# Mutating a minibinder against ribosome-binding factor A

The binder covers a mixed surface on cyanobacterial ribosome-binding factor A. One helix presents arginine and lysine side chains, a stretch of sheet offers small polar groups, and nearby loops and a later helix supply hydrophobic patches.

Target sequence: MSNSRRVSRVAAQIKREISQIILHEIKDERVLSGMVTVTDVDISGDLQHAKVFVSIYGAKDVKASSMAGIKSVTPEIRNHLAHRMRLRRTPELVFMEDNSLEKTTHVLTLLNHLNLQRQNQLDDCSSVQPYSLD

Starting binder, 69 residues in three helices: QSLREELEELRDEVYEFEEEGLELDKEEVTAFEIAINFFLYFGSEETEKLVKEEAEKVKKLIEEKKKNQ

The two are predicted to dock like this:
Amino acid sequence: MSNSRRVSRVAAQIKREISQIILHEIKDERVLSGMVTVTDVDISGDLQHAKVFVSIYGAKDVKASSMAGIKSVTPEIRNHLAHRMRLRRTPELVFMEDNSLEKTTHVLTLLNHLNLQRQNQLDDCSSVQPYSLD
Amino acid sequence: QSLREELEELRDEVYEFEEEGLELDKEEVTAFEIAINFFLYFGSEETEKLVKEEAEKVKKLIEEKKKNQ
């Protein structure tokens, strides 16, 4: 099996697992309020370093807060990843924001509509709860 | 079966396709994943309608890939 095909499969697995970890295990309100979506994972050939690209919904200050939250919980995310994947060595994770949300026409329409809803519901911190998915 | 359960099953299928190295339209997969998160966060009729639309597009992408296997 070629190294590049293995690298691509591990990257896809990491994308899946980190998406589930953020959705189910991370309770940091800054992360939850940014509605963080993992859009891509770029892993090194030796599988020791992973760049995790994320899309964050919100104004500039919400994006900065969510990124700070993600950075603060990165060790927790890595620990969950290690337990889920059972790789010989769990890669170091670096989270990077991208513009996927702003580039997608469907999402731009939804984002504009939901921004109006969010403004009408301005109150305390977001209470988006982990929902039971199982 | 609830809509939430159906969306989870479809998202798992997308993950499995990506893990097997099968190429799906990246922009559409990203739109689907974002729509799910918005539906789970807001739970509104608008986000429900959007996520159903994105789910149907992803189902068609997967069906097309299965026919080519």
């Amino acid at each position: 099996m070629s190294n590049s095909r293995r690298v691509s499969r591990v990257a896809a697995q990491i994308k899946r697992e980190i998406s589930q970890i953020i959705l189910h295990e991370i309770k940091d309100e800054r992360v939850l309020s940014g509605m963080v979506t993992v859009t891509d994972v770029d892993i090194s050939g030796d599988l020791q370093h992973a760049k995790v690209f994320v899309s964050i919904y919100g104004a500039k200050d919400v994006k900065a807060s969510s990124m700070a939250g993600i950075k603060s919980v990165t060790p927790e995310i890595r620990n969950h990843l290690a337990h889920r994947m059972r790789l010989r060595r769990t890669p170091e994770l670096v989270f990077m924001e991208d513009n996927s949300l702003e580039k997608t026409t469907h999402v731009l329409t939804l984002l504009n509509h939901l921004n109006l809803q969010r403004q009408n519901q301005l109150d305390d911190c977001s209470s988006v709860q982990p929902y039971s998915l199982d | 079966q609830s809509l939430r359960e159906e969306l989870e099953e479809l998202r798992d299928e997308v993950y499995e396709f990506e893990e097997e190295g099968l190429e799906l339209d990246k922009e559409e997969v990203t739109a689907f994943e974002i729509a799910i998160n918005f539906f789970l966060y807001f739970g509104s009729e608008e986000t429900e309608k959007l996520v159903k639309e994105e789910a149907e597009k992803v189902k068609k992408l997967i069906e097309e890939k299965k026919k080519n296997q």

Binder helix 1 faces target A12, Q13, K15 and R16. Helix 2 runs past target M35, T37, Y57 and L101, while helix 3 reaches target L110.

Every structure and binding outcome here is computed rather than measured. Each step mutates the incumbent, the best design so far, and is judged against it.

## Step 1: E8I

E8I is predicted to leave the complex about as stable as before. Neither glutamate nor isoleucine at this helix 1 position keeps a contact with the target, so the lost charge probably matters little. The starting design remains the incumbent.

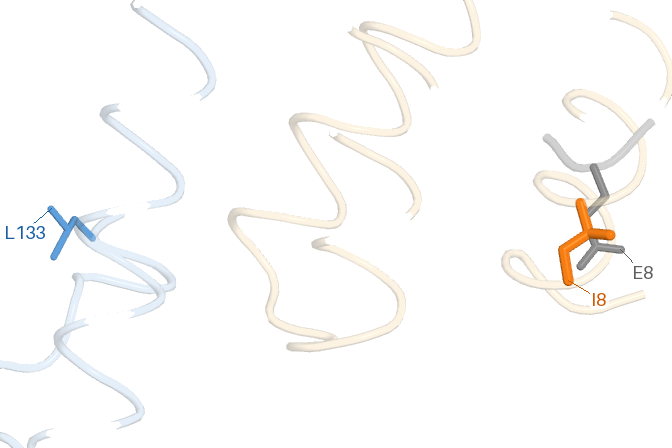
E8I near target L133, with the old side chain gray, the new one orange and the target residue blue. Only one of the repeated predictions is pictured each time, with dashes for its possible hydrogen bonds; a bond that most other predictions lack is treated as absent in the text.

## Step 2: Y15S

With Y15S, the binder is expected to hold the target much as before. Serine on helix 1 still rests against target R16, as the tyrosine does. Salt bridges rearrange: binder E19 and E33 lose theirs to target R16 and K15, while binder E8 gains one to R16, perhaps compensating in part. Y15 stays.

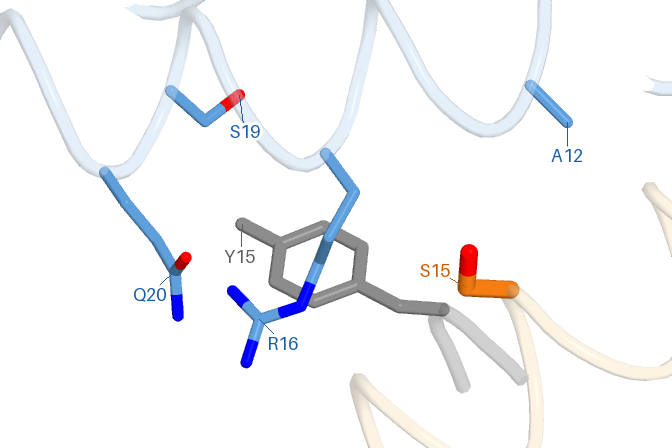
Y15S with target A12, R16, S19 and Q20.

## Step 3: L50Y

L50Y is modelled as roughly affinity-neutral. On helix 3, tyrosine keeps leucine's contact with target L110 and extends to T109. The extra reach brings no evident benefit, and the incumbent keeps leucine.

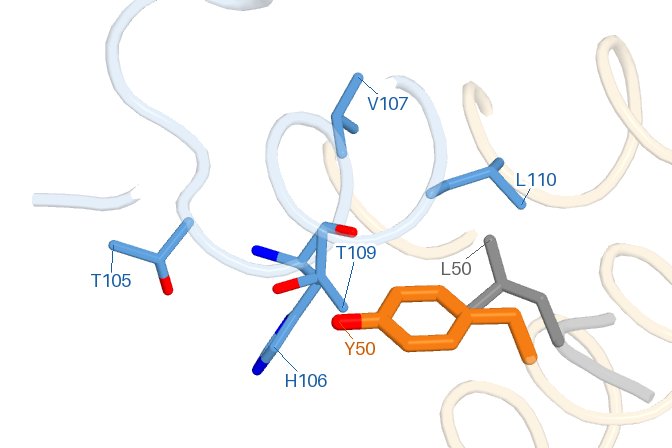
L50Y beside target T109 and L110.

## Step 4: R4W, L40K, S44I and E46F

On this prediction, R4W, L40K, S44I and E46F together would make binding far weaker. Position 4 on helix 1 trades target L133 for L23 and H24. Binder I44, in a loop, finds no lasting partner, and F46 on helix 3 meets target Q121.

On helix 2, K40 puts a charged residue against hydrophobic target L23, plausibly a poor match. The binder shifts, parting its E33 from target K15 and its I34 from target L101. No single mutation can be blamed, and none is kept.

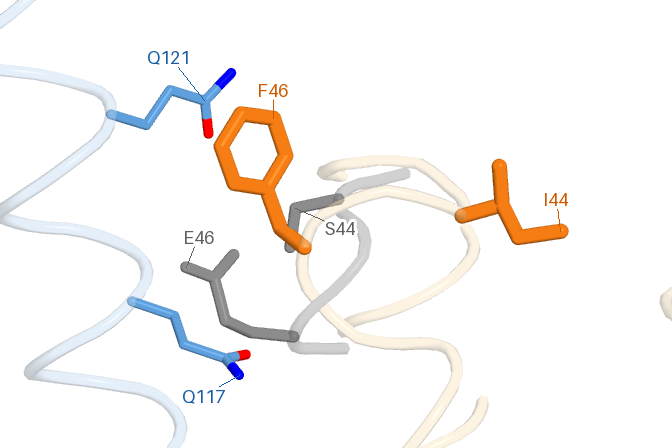
E46F and S44I with target Q117 and Q121, the old binder laid onto the new pose.

## Step 5: F42W

Once F42W is made, the predicted interaction stays about as strong as the incumbent's. The larger ring on helix 2 leaves target M35 for Y57 and L114, apparently an even exchange of hydrophobic packing. F42 stays.

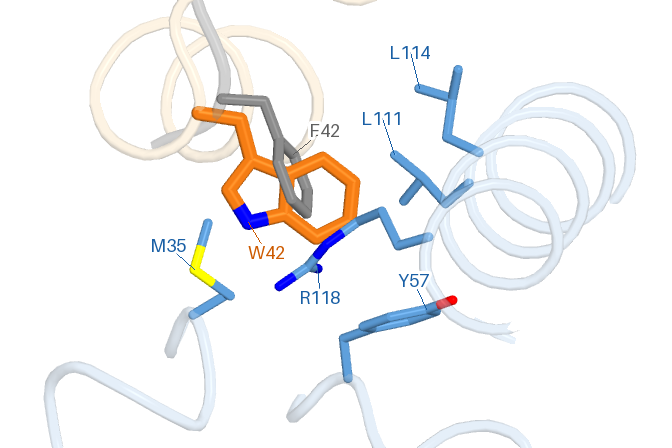
F42W among target M35, Y57 and L114.

## Step 6: E19I

E19I is predicted to stabilize the complex. Glutamate on helix 1 lies against target A12 and Q13 and forms a salt bridge with R16. Isoleucine gives up the bridge but packs against target R9, A12, Q13 and R16.

Arginine and glutamine have hydrocarbon stems beneath their polar tips, and with alanine these probably form a nonpolar seat. A charged surface need not call for an opposite charge everywhere. E19I joins the incumbent.

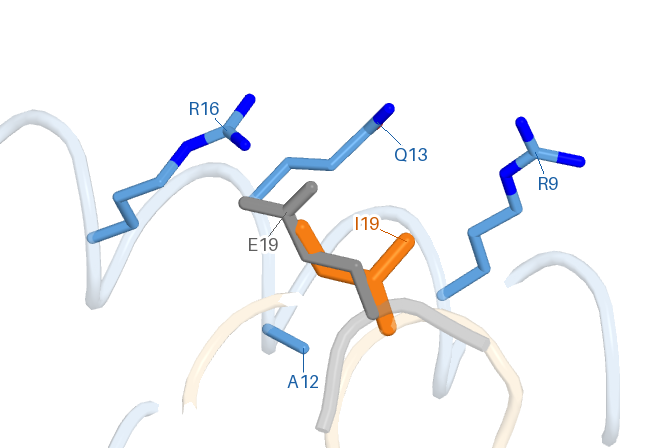
E19I with target R9, A12, Q13 and R16.

## Step 7: F42W alongside I19

With F42W in this new background, the binder is expected to bind about as tightly as the incumbent. Phenylalanine here touches target M35 and R118; tryptophan keeps both and adds L111, L114 and N115. A wider footprint does not guarantee a better design, and F42 stays.

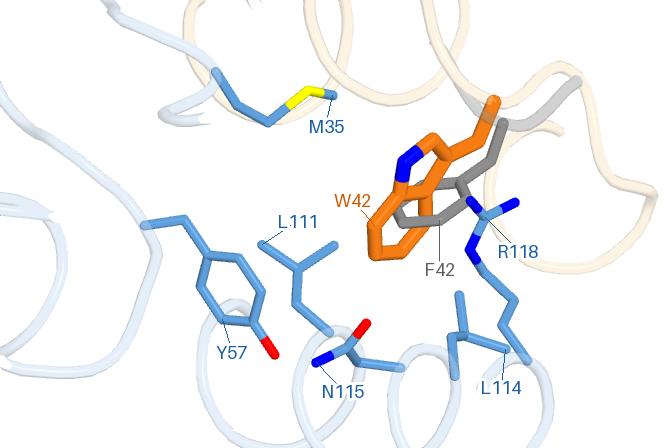
F42W with target M35, L111, L114, N115 and R118.

## Step 8: E18F, A31P, E33Q and F42N

The set E18F, A31P, E33Q and F42N is modelled as strongly affinity-reducing. Binder E18 on helix 1 and E33 on helix 2 lose their salt bridges to target K15, although Q33 hydrogen-bonds to it. Binder N42 only grazes target M35, and the pose moves.

P31 sits closer against target H106 and V107, but proline lacks a backbone NH and may strain helix 2. These possible costs cannot be separated. The incumbent stands.

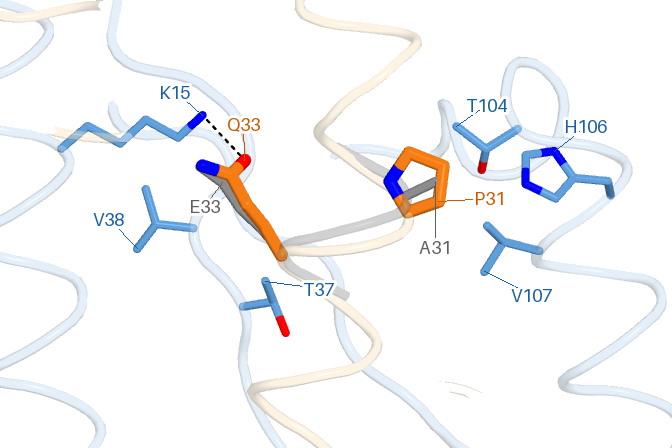
E33Q and A31P with target K15, H106 and V107.

## Step 9: E18D, I19L, E27Q and E33D

By this prediction, E18D, I19L, E27Q and E33D would weaken binding greatly. Each looks conservative, yet neither aspartate bridges to target K15, probably because each is a carbon shorter than glutamate. Binder L19 replaces isoleucine's packing with a backbone hydrogen bond to target R9. Position 27 on helix 2 has no steady partner either way. The binder shifts, and the whole set is dropped.

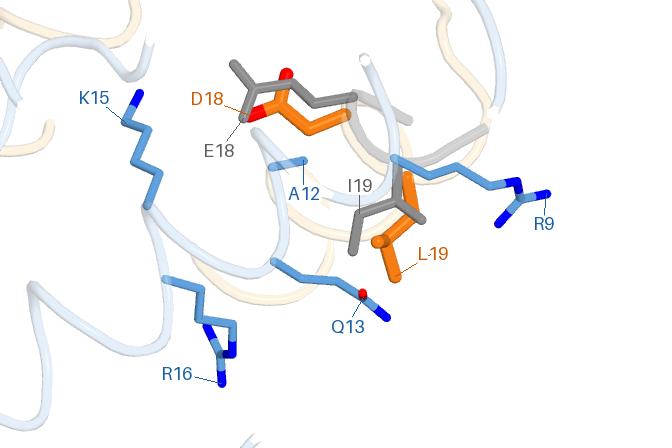
I19L and E18D with target R9, A12, K15 and R16.

## Step 10: F42L

Once F42L is made, the modelled interaction is strengthened. Leucine keeps target M35 and lets go of R118. Along helix 2, binder A31, I34 and Y41 gain packing against target H106, V107 and L23 respectively, while L50 on helix 3 loses target V107.

The smaller, still hydrophobic side chain may let the helix settle better than either aromatic ring does. The incumbent now carries E19I and F42L.

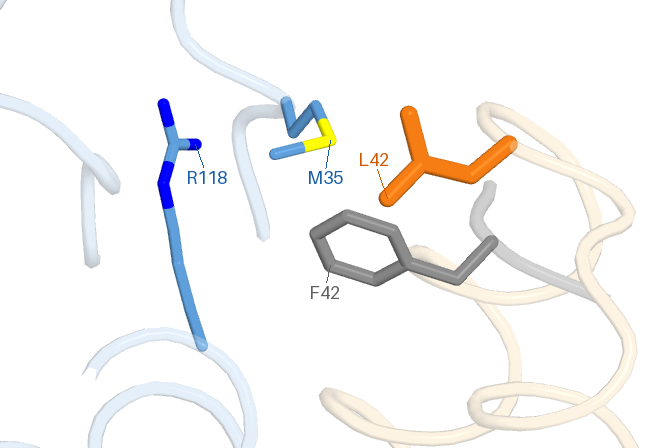
F42L with target M35 and R118.

## Step 11: E27R

E27R leaves the predicted stability of the complex essentially unchanged. In this incumbent, glutamate leans on target T104, whereas arginine only brushes K103 and T104. Tolerance of a charge reversal suggests a peripheral position. E27 stays.

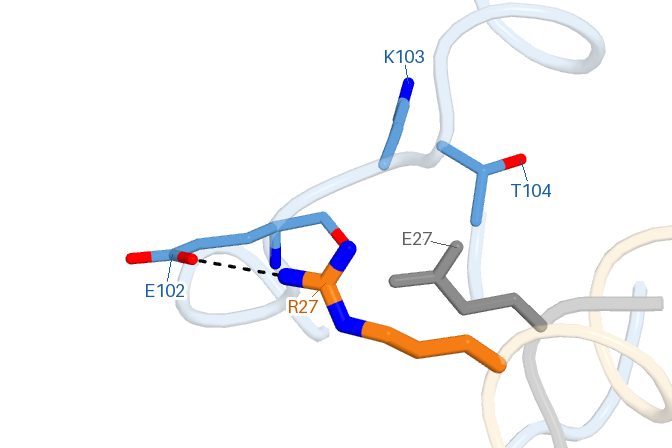
E27R near target E102, K103 and T104.

## Step 12: I19V, F38Y, L42V and L50Q

With I19V, F38Y, L42V and L50Q, the binder is expected to bind far more loosely. The shorter V19 loses target R16, and V42 scarcely reaches target M35. Y38 on helix 2 loses target L111. Binder Q50 keeps target L110 but exchanges L114 for packing and a hydrogen bond with H113.

Binder I34 and E54 also lose contacts. Thinner hydrophobic packing overall is a plausible cause, and the set is discarded.

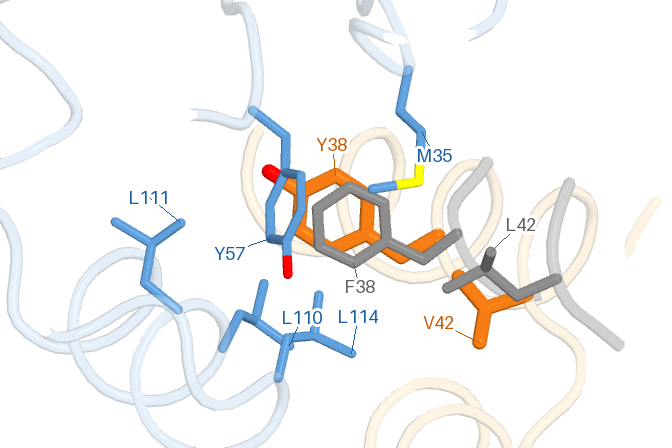
F38Y and L42V with target M35, Y57, L111 and L114.

## Step 13: E16Y

E16Y is computed to be strongly affinity-reducing. In the incumbent, this helix 1 glutamate forms a salt bridge with target R16; tyrosine finds no lasting contact. The binder moves, and its I19, E27 and A31 come away from target R16, T104 and H106 respectively.

Binder D12 picks up a bridge to target R16, evidently too little to compensate. This single mutation suggests that E16 helps hold the binder in position, and E16 stays.

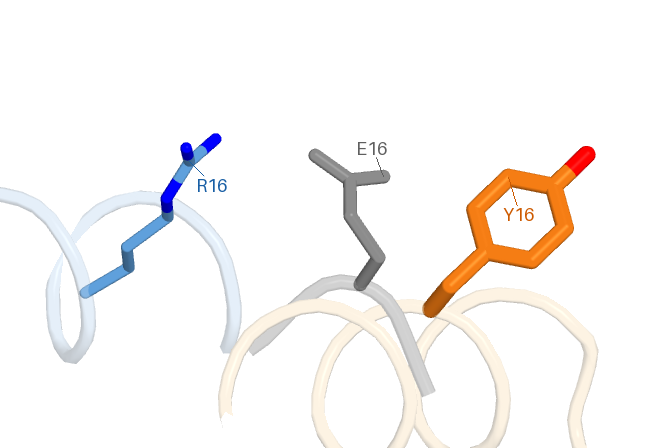
E16Y with target R16.

## Step 14: T30N, E33S, F38I and Y41H

On this prediction, T30N, E33S, F38I and Y41H would make binding stronger. All lie on helix 2. N30 packs against target T39, which threonine hardly reaches, while S33 gives up the bridge to target K15. Binder I38 keeps only target Y57 from phenylalanine's broad patch, and H41 keeps target M35 but loses L23 and L32.

The contacts are mostly losses and do not explain the gain, nor can any one mutation claim it. All four enter the incumbent.

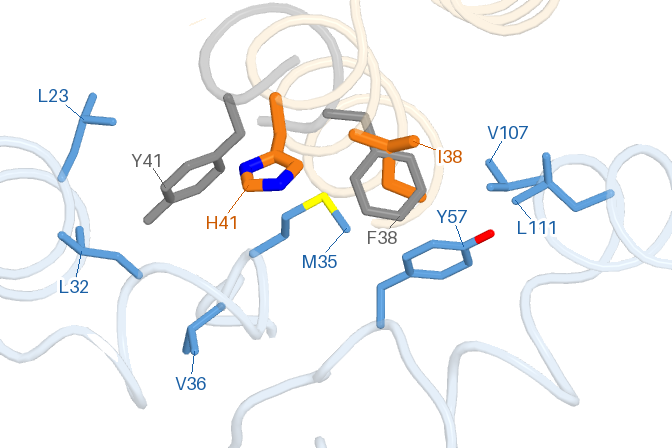
F38I and Y41H with target L23, L32, M35 and Y57.

## Step 15: Y15K, I34M, H41A and E54D

Once Y15K, I34M, H41A and E54D are made, the predicted interaction is severely undermined. The variant cannot be placed reliably, so its contacts are unknown.

In the incumbent, Y15 lies on target R16, which lysine might repel. Binder I34 fits against target T37, S55 and L101, and binder H41 covers target M35; flexible methionine and small alanine might loosen this packing. E54 on helix 3 only skims target H106. The incumbent is unchanged.

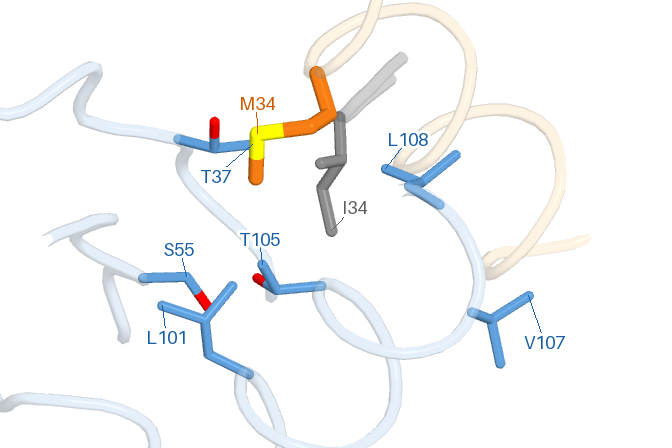
I34M with target T37, S55 and L101.

## Step 16: Y15L, E18I, N30Y and L50F

Y15L, E18I, N30Y and L50F are predicted to destabilize the complex greatly. No trustworthy arrangement emerges, so explanations are tentative. Isoleucine cannot reproduce the salt bridge from binder E18 to target K15, and Y30 may be too bulky beside target T39. The other mutations alter side chains resting on target R16 and L110. None is carried forward.

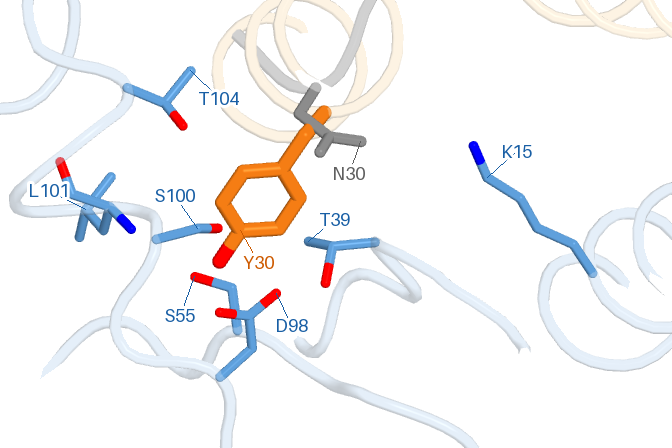
N30Y near target K15, T39 and L101, the variant laid onto the earlier design's pose.

## Step 17: E27L

With E27L, the binder is expected to bind about as before. Leucine only grazes target L101 and T104, where glutamate packs against T104. Binder N30 gains contact with target L101, possibly balancing the change. E27 stays.

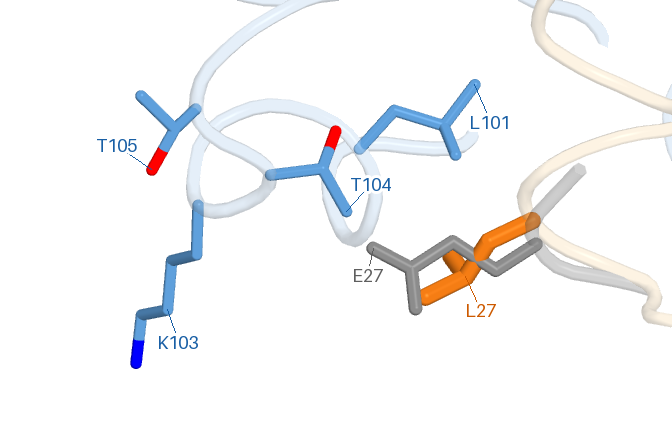
E27L near target L101 and T104.

## Step 18: A31S

A31S is modelled as about affinity-neutral. The more polar serine loses alanine's packing against target H106, and the binder shifts, taking its L50 off target L110. In possible compensation, binder E28 forms a salt bridge with target K103, and binder N30 hydrogen-bonds to the backbone of target T39. A31 stays.

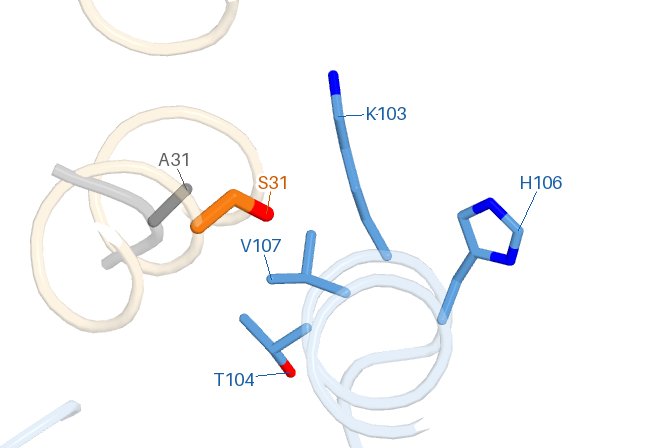
A31S with target K103, T104, H106 and V107.

## The final design

The best design is the incumbent from step 14, carrying E19I, T30N, E33S, F38I, Y41H and F42L. It is predicted to bind far better than the start, with a confidently modelled interface.

Final sequence: QSLREELEELRDEVYEFEIEGLELDKEEVNAFSIAINIFLHLGSEETEKLVKEEAEKVKKLIEEKKKNQ

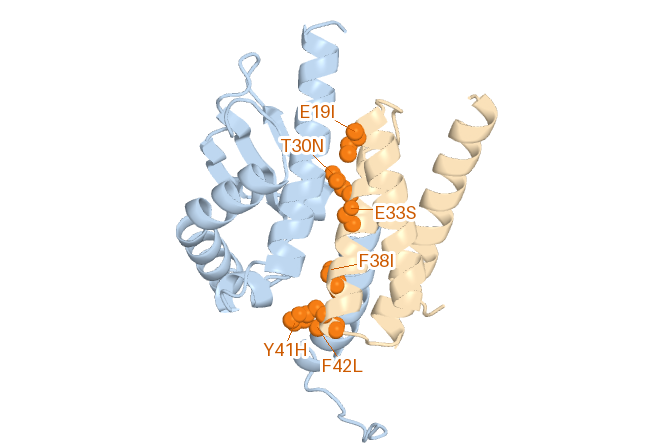
The final complex, with the target pale blue, the binder pale orange and side chains that differ from the start as orange spheres.

## What this target wants from a binder

On binder helix 1, the predictions favor isoleucine at 19 against target R9, A12, Q13 and R16, with glutamates at 16 and 18 pairing with target R16 and K15. Single mutations support I19 and E16, whereas the case for E18 rests on combined changes.

On helix 2, they favor leucine over a large ring at 42, beside target M35. Binder I34 packs against target T37, S55 and L101, and binder N37, never mutated, hydrogen-bonds to target T37 and the V36 backbone. Binder N30, S33, I38 and H41 are favored as a group, covering target T39, Y57 and M35. On helix 3, leucine or tyrosine at 50 suits target L110.

Binder positions 8, 15, 27 and 31 tolerate the single mutations tried. The predictions argue against tyrosine at 16 and, less certainly because the mutations come in sets, against valine at 19 or 42, leucine at 19, aspartate at 18, proline within helix 2 and lysine facing target L23.